# Nanobody variants against a bacterial DUF2190 family protein

Target sequence: MNARYWQKGETLDYTATKEAVTNGQVVSLGGRIGVAGNDIAKGETGALHVTGVFIMEKAASVTVTMGAALYFDESEEKITTVAAGNVPAGYAAADAGASDATVLVNIGDPNGAAAEVAAVHDSLALKDTSGKVYDITVSTSGTLTATARE

Starting nanobody (VHH) sequence: QVQLVESGGGLVQAGGSLRLSCAASRRTFSGYRMAWFRQAPGKEREFVAHISRSGLYTTYGDSVKGRFTISRDNAEYLVYLQMDSLKPEDTAVYYCAAHKPDARDTTDPKNYYWGQGTQVTVSS

The predicted pose of the binder on its target:
Amino acid sequence: MNARYWQKGETLDYTATKEAVTNGQVVSLGGRIGVAGNDIAKGETGALHVTGVFIMEKAASVTVTMGAALYFDESEEKITTVAAGNVPAGYAAADAGASDATVLVNIGDPNGAAAEVAAVHDSLALKDTSGKVYDITVSTSGTLTATARE
Amino acid sequence: QVQLVESGGGLVQAGGSLRLSCAASRRTFSGYRMAWFRQAPGKEREFVAHISRSGLYTTYGDSVKGRFTISRDNAEYLVYLQMDSLKPEDTAVYYCAAHKPDARDTTDPKNYYWGQGTQVTVSS
Repeated sequence: MNARYWQKGETLDYTATKEAVTNGQVVSLGGRIGVAGNDIAKGETGALHVTGVFIMEKAASVTVTMGAALYFDESEEKITTVAAGNVPAGYAAADAGASDATVLVNIGDPNGAAAEVAAVHDSLALKDTSGKVYDITVSTSGTLTATARE
Repeated sequence: QVQLVESGGGLVQAGGSLRLSCAASRRTFSGYRMAWFRQAPGKEREFVAHISRSGLYTTYGDSVKGRFTISRDNAEYLVYLQMDSLKPEDTAVYYCAAHKPDARDTTDPKNYYWGQGTQVTVSS
């Protein structure tokens, strides 16, 4: 048997290894976020909410429409619509205006892929200024070759 | 007005350790991401470490990863830089800095309010 039921999964056990967290604090898991369900002292284990709609701080001047994909900016510790460099947080449960300080976030269904780590590619497709696409490859001797696509 | 005061600098032997502290006013400390930068003579200010408002999220410059640790005590309005395994090339003036609101790049010196600096000298 490769799998068996463990729990409903609305909360997870979370150990605060680096720093204490306080009740309601947003915690990044890299591919998604959670919200601490209690104060958790450093080195202790507590509850982390991984489903639900939460009121969270929103980045300044960001307008959000209901259903929009949302991301957690770890540096500012605020919700934004910018995917690059940020952690998927879920989607907007309601509109939020540019001047609103908060946004409603449904965290239980993260919106998608984590930011890509640098990868090794067999080729790169590049487009010139006229829109023509070339495939760039490297030989076993390190020579680059550009081959036009049709 | 931003008020940041560094302390804990001094002379230390290579391989040694030193802990820098930065005291901030409650208004300056509250709501600010914090960082340490350093500047060696004749060089530009170099990013050393950054810490989020809660203290949970930290980043480091490549030259100090694994040797330096940034932390903060939000109750006491303090930011620390623990510097271990010090090398002569770590010799610099170290600056505590508060990240300007709504600025994005955490490594750009233009995005910070600055302390006065504290000298660290590592002898061989």

The site on the target combined a strand running from Q25 to S28 with an acidic stretch from F72 to K78. In the starting design, binder S52, R53 and S54 of CDR2 gathered around target E77. Binder L56 and Y57 lay against the strand, while R33 and H50 touched target S75. Numbering is sequential along each chain and follows no antibody scheme.

All structures were computed, and every statement about binding rests on a prediction for the interface, with nothing measured. Each trial mutated the best design so far, called the template.

1. R33N and S52R, made together, were predicted to bind worse than the starting design. In CDR1, R33 had hydrogen-bonded to target S75 and rested against S75 and E76, while S52 in CDR2 had hydrogen-bonded to target E77. The variant could not be placed reliably, so its contacts were unknown. Asparagine may have lacked reach, or arginine may have been too large, but the trial did not separate the two.

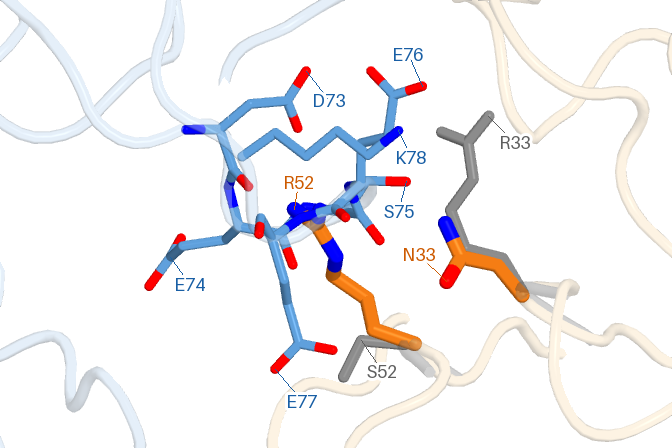
R33N and S52R overlaid on the template's pose near target D73 to K78, with old side chains gray, new ones orange and target residues blue. Throughout, dashed lines are the polar contacts of just the one model drawn; the text goes by what most predictions agree on, which may be fewer bonds.

2. H99E, in CDR3, scored below the template. The histidine had made no consistent contact with the target, and the glutamate variant gave no dependable pose. Extra negative charge near an acidic surface was a possible cause, but no contact accounted for the result.

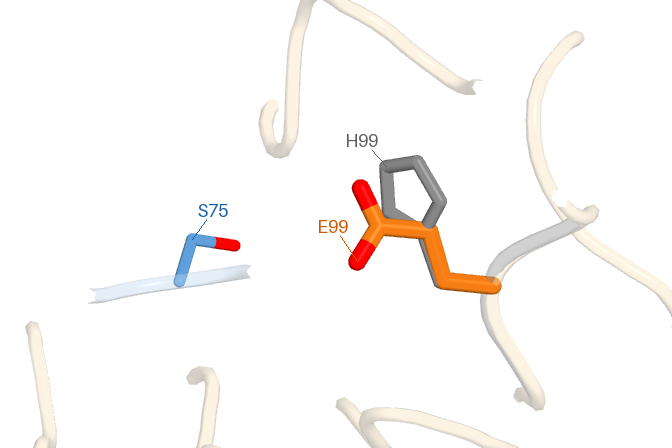
H99E laid onto the template's pose, with target S75.

3. Y57R, in CDR2, was predicted to be deleterious. The tyrosine had hydrogen-bonded to the backbone of target V26 and S28 and packed against S28, F72, E74 and E77, spanning both parts of the site. No reliable complex emerged with arginine. Its charge might have suited the glutamates, but it probably could not replace a flat ring with a precisely placed hydroxyl.

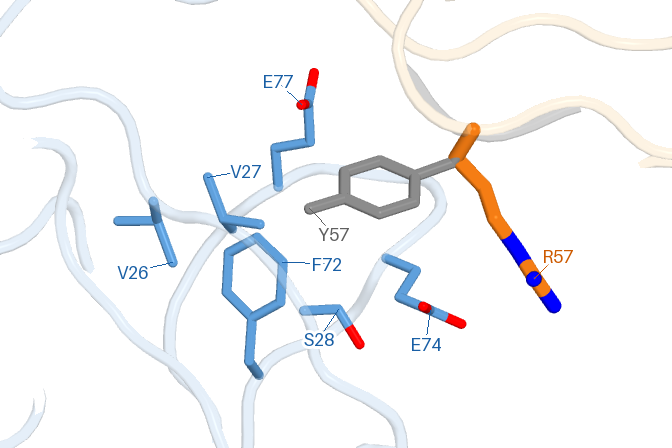
Y57R overlaid on the template's pose among target V26, V27, S28, F72, E74 and E77.

4. With D102H in CDR3, the nanobody was predicted to bind worse. The aspartate had sat close to target E76, so removing its charge might have been expected to ease a repulsion. The variant's position on the target was uncertain, however, and the old contact did not explain the loss.

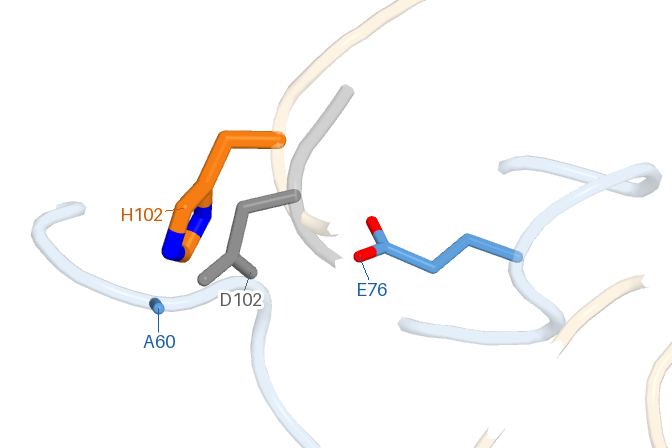
D102H beside target A60 and E76.

5. R33H, in CDR1, scored far above the template and replaced it. Where arginine had hydrogen-bonded to target S75, histidine bonded to the backbone of E76 and packed against E76 and E77. Binder R53 gained packing and a salt bridge with target E77. It gave up a hydrogen bond to the E76 backbone and one from its own backbone to E77, and no longer sat near the like charge of target K78, which now paired with binder D102. The compact ring plausibly let the loops settle into better charge pairing.

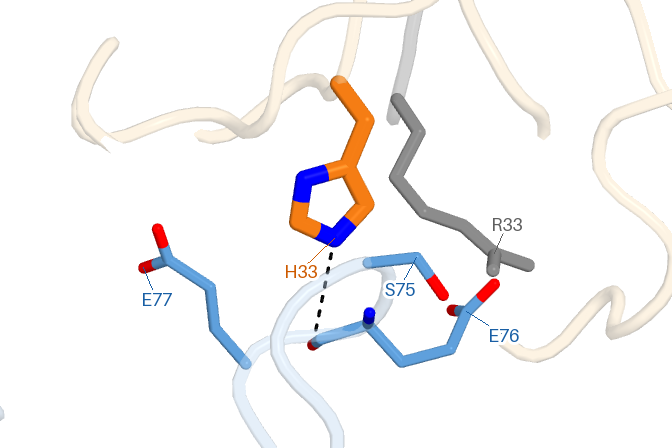
R33H with target S75, E76 and E77.

6. S54N, made on the new H33 template, was predicted to bind far worse. This CDR2 serine had hydrogen-bonded to target E77, and no trustworthy pose was found without it. Asparagine can also donate hydrogen bonds, so the result suggested that the length and geometry of the donor mattered.

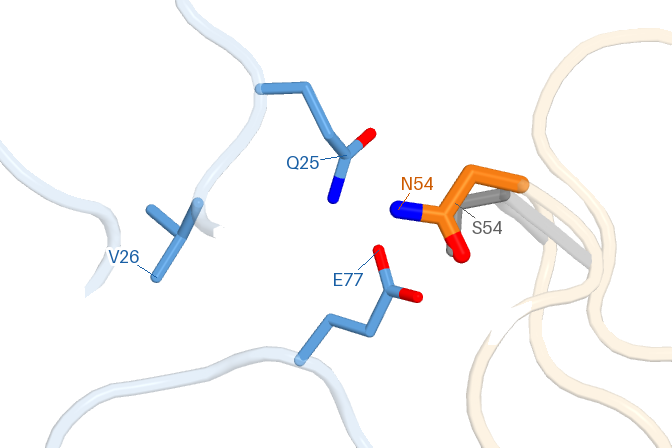
S54N placed on the template's pose near target Q25, V26 and E77.

7. S54Y also scored far below the template. Tyrosine retained a hydroxyl but carried it much farther from the backbone, probably too far to reproduce the serine's bond to target E77. Its contacts could not be established. Both replacements at this position were consistent with a space that suited a small side chain.

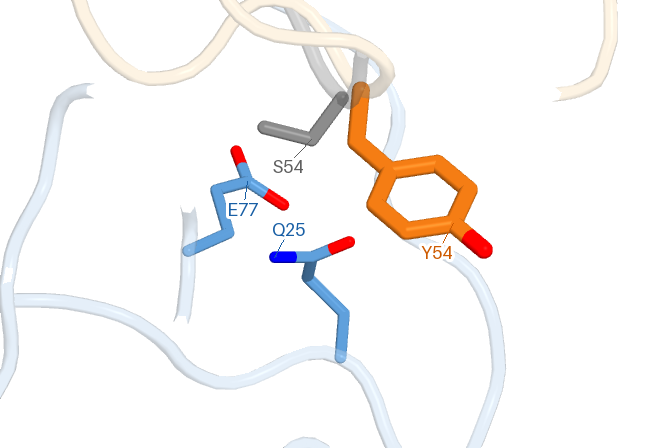
S54Y overlaid on the template's pose, with target Q25 and E77.

8. S52F, in CDR2, was predicted to be strongly deleterious. In this template the serine had packed against target E77, whereas the variant had no well-defined binding mode. A large nonpolar ring would probably have crowded the acidic stretch while offering its carboxylates no polar partner.

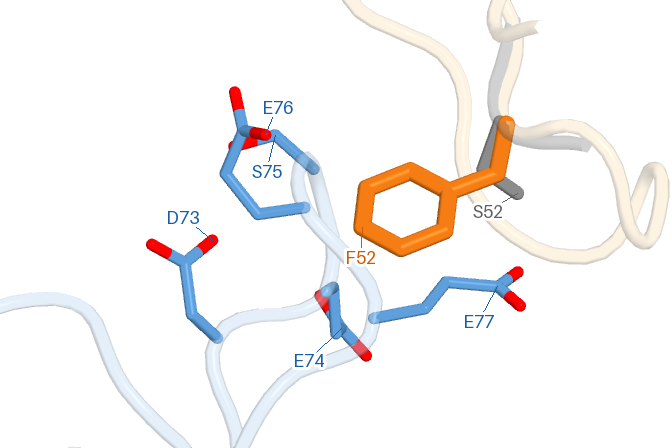
S52F laid onto the template's pose alongside target D73 to E77.

9. The Y57N variant was predicted to bind far worse and could not be positioned with confidence. Asparagine was probably too short to reach the backbone of target V26 and S28 while also covering F72, E74 and E77, as tyrosine had. Together with Y57R, this suggested that hydrogen-bonding ability alone could not stand in for the shape of the aromatic side chain.

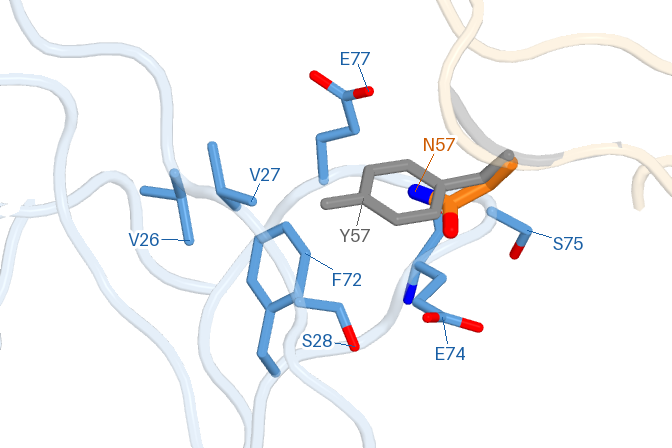
Y57N on the template's pose, with target V26 to S28, F72, E74, S75 and E77.

10. L56I, in CDR2, scored far below the template. Leucine had packed against target V21 and Q25, and its backbone had hydrogen-bonded to target K18. Isoleucine is equally large and similarly hydrophobic, but it branches closer to the backbone, which may have disturbed the packing or the shape of the loop. With no reliable pose for the variant, the size of the loss remained unexplained.

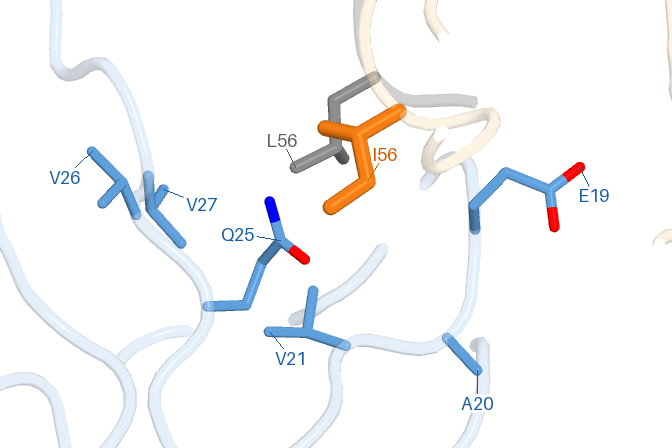
L56I near target E19 to V21 and Q25 to V27.

11. H99E, this time in the presence of H33, was predicted to be beneficial and was carried forward. The CDR3 histidine had only grazed target E76, and the glutamate put a like charge near that same residue, so the contacts did not explain the gain. The same mutation had scored below the template in trial 2, when position 33 was still arginine. Its predicted effect therefore depended on the rest of the binder.

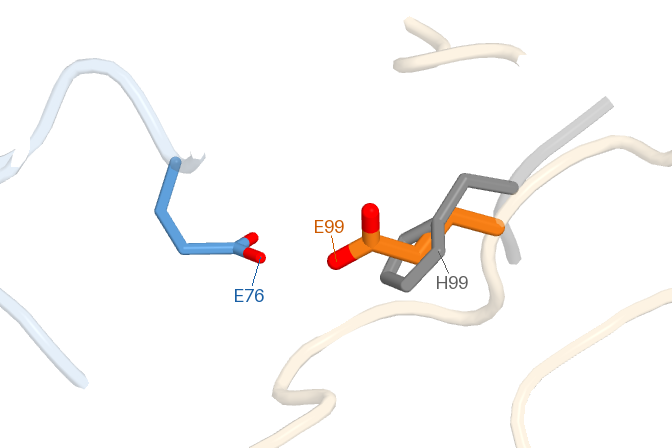
H99E beside target E76.

12. The CDR3 pair T106N and T107R was predicted to bind better, and both mutations entered the template. T106 had made only slight contact with target S75 and E76, whereas N106 hydrogen-bonded to both. Position 107 had no persistent contact before or after. Meanwhile, binder H33 lost a hydrogen bond to the backbone of target S75, and binder R53 lost its salt bridge to target E77 and its bond to that residue's backbone. The amide's new bonds offered a plausible explanation, but arginine's charge could have helped at a distance, and neither mutation was tested alone.

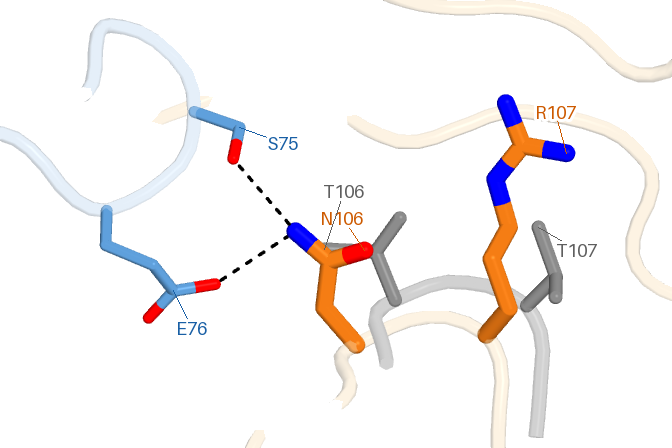
T106N and T107R with target S75 and E76.

13. R53K, in CDR2, was predicted to be about neutral, and the template kept its arginine. Lysine preserved the salt bridge to target E57 but no longer packed against target E77. This suggested that a positive charge on a long side chain was the main contribution here, and that the extra packing mattered little.

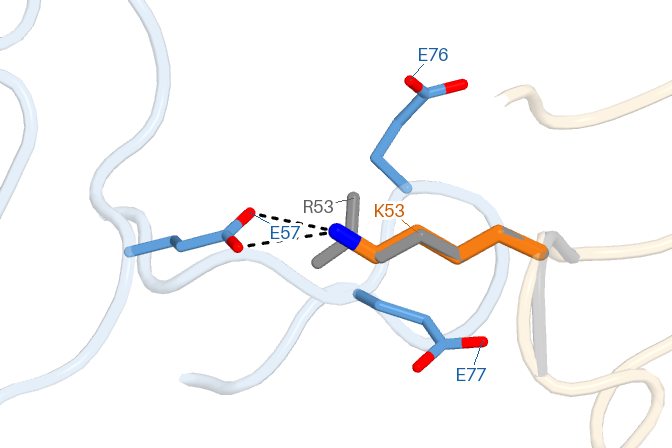
R53K with target E57, E76 and E77.

14. S52Y scored far below the template, in which the serine both hydrogen-bonded to target E77 and packed against it. The variant yielded no convincing complex. As with phenylalanine, the ring was probably too bulky, and a hydroxyl at its far end seemed no substitute for one close to the backbone.

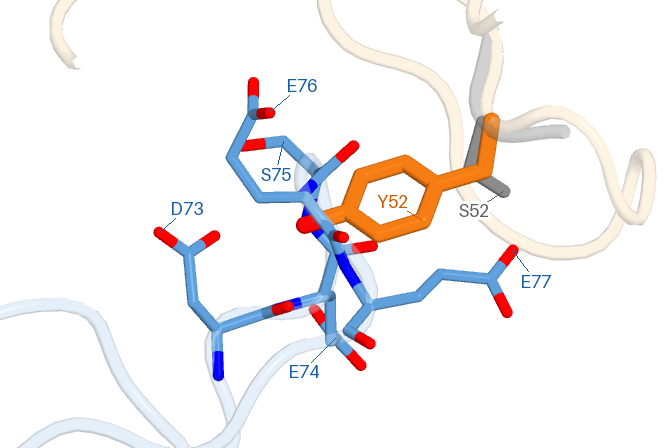
S52Y overlaid on the template's pose near target D73 to E77.

15. For S52H, the prediction was far worse binding. Histidine is smaller than tyrosine and can donate a hydrogen bond to a carboxylate, yet no dependable pose showed it taking over the serine's contact with target E77. Even this polar ring may have exceeded the available room.

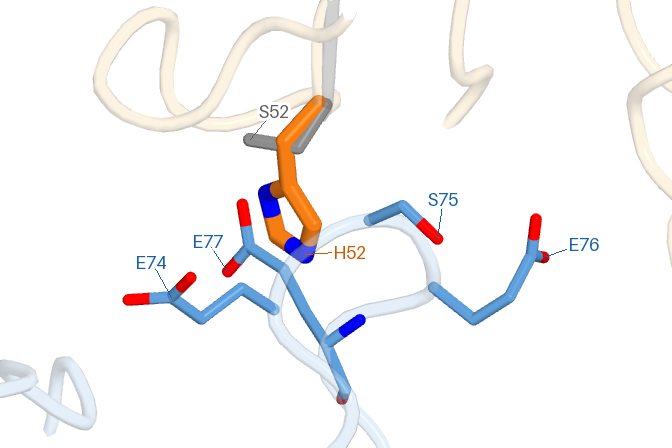
S52H laid onto the template's pose beside target E74 to E77.

16. S52R, made without the R33N that accompanied it in trial 1, was predicted to be strongly deleterious. Arginine could in principle have replaced the serine's hydrogen bond to target E77 with a salt bridge, but its placement was unresolved. Nonpolar, polar and charged replacements had now all scored far below serine, pointing to size as the likely shared problem.

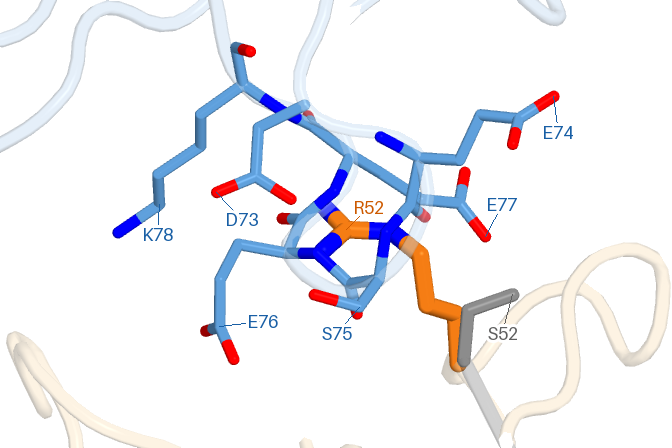
S52R on the template's pose, with target D73 to K78.

The best design was the template from trial 12, which carried R33H, H99E, T106N and T107R. It was predicted to bind far better than the starting design, and its interface was modelled with confidence.

Final sequence: QVQLVESGGGLVQAGGSLRLSCAASRRTFSGYHMAWFRQAPGKEREFVAHISRSGLYTTYGDSVKGRFTISRDNAEYLVYLQMDSLKPEDTAVYYCAAEKPDARDNRDPKNYYWGQGTQVTVSS

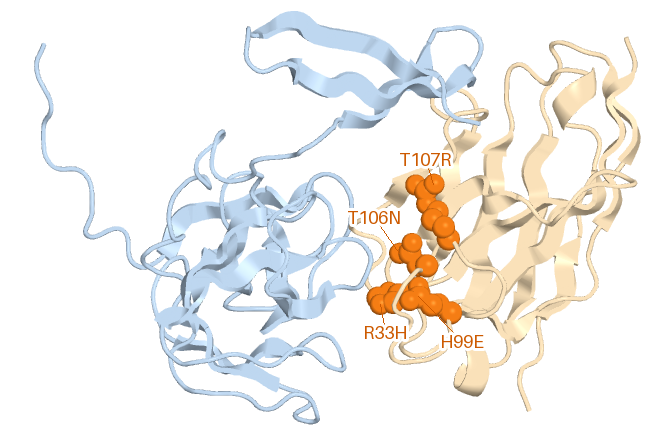
The whole final complex, with the target pale blue, the binder pale orange and the side chains of R33H, H99E, T106N and T107R as orange spheres.

The predictions favored an interface carried by CDR2. Small hydroxyl side chains at binder positions 52 and 54 held target E77, and a long positive residue at 53, either arginine or lysine, paired with target E57. Leucine at 56 covered target E19, V21 and Q25. Tyrosine at 57 linked the backbone of the target strand to the surface around F72.

Around that core, the largest predicted gain came from histidine at binder position 33, against target E76 and E77. Binder D102 paired with target K78, and binder N106, favored together with R107, supplied hydrogen bonds to target S75 and E76. Glutamate at 99 was favored only once H33 was present.

The changes to avoid, on these predictions, were larger residues at 52 or 54, isoleucine at 56 and loss of the tyrosine at 57. Histidine at 102 was also disfavored in the starting design. Although the site was acidic, arginine at 52 or 57 lowered predicted binding, which suggested that close fit counted for more than added positive charge.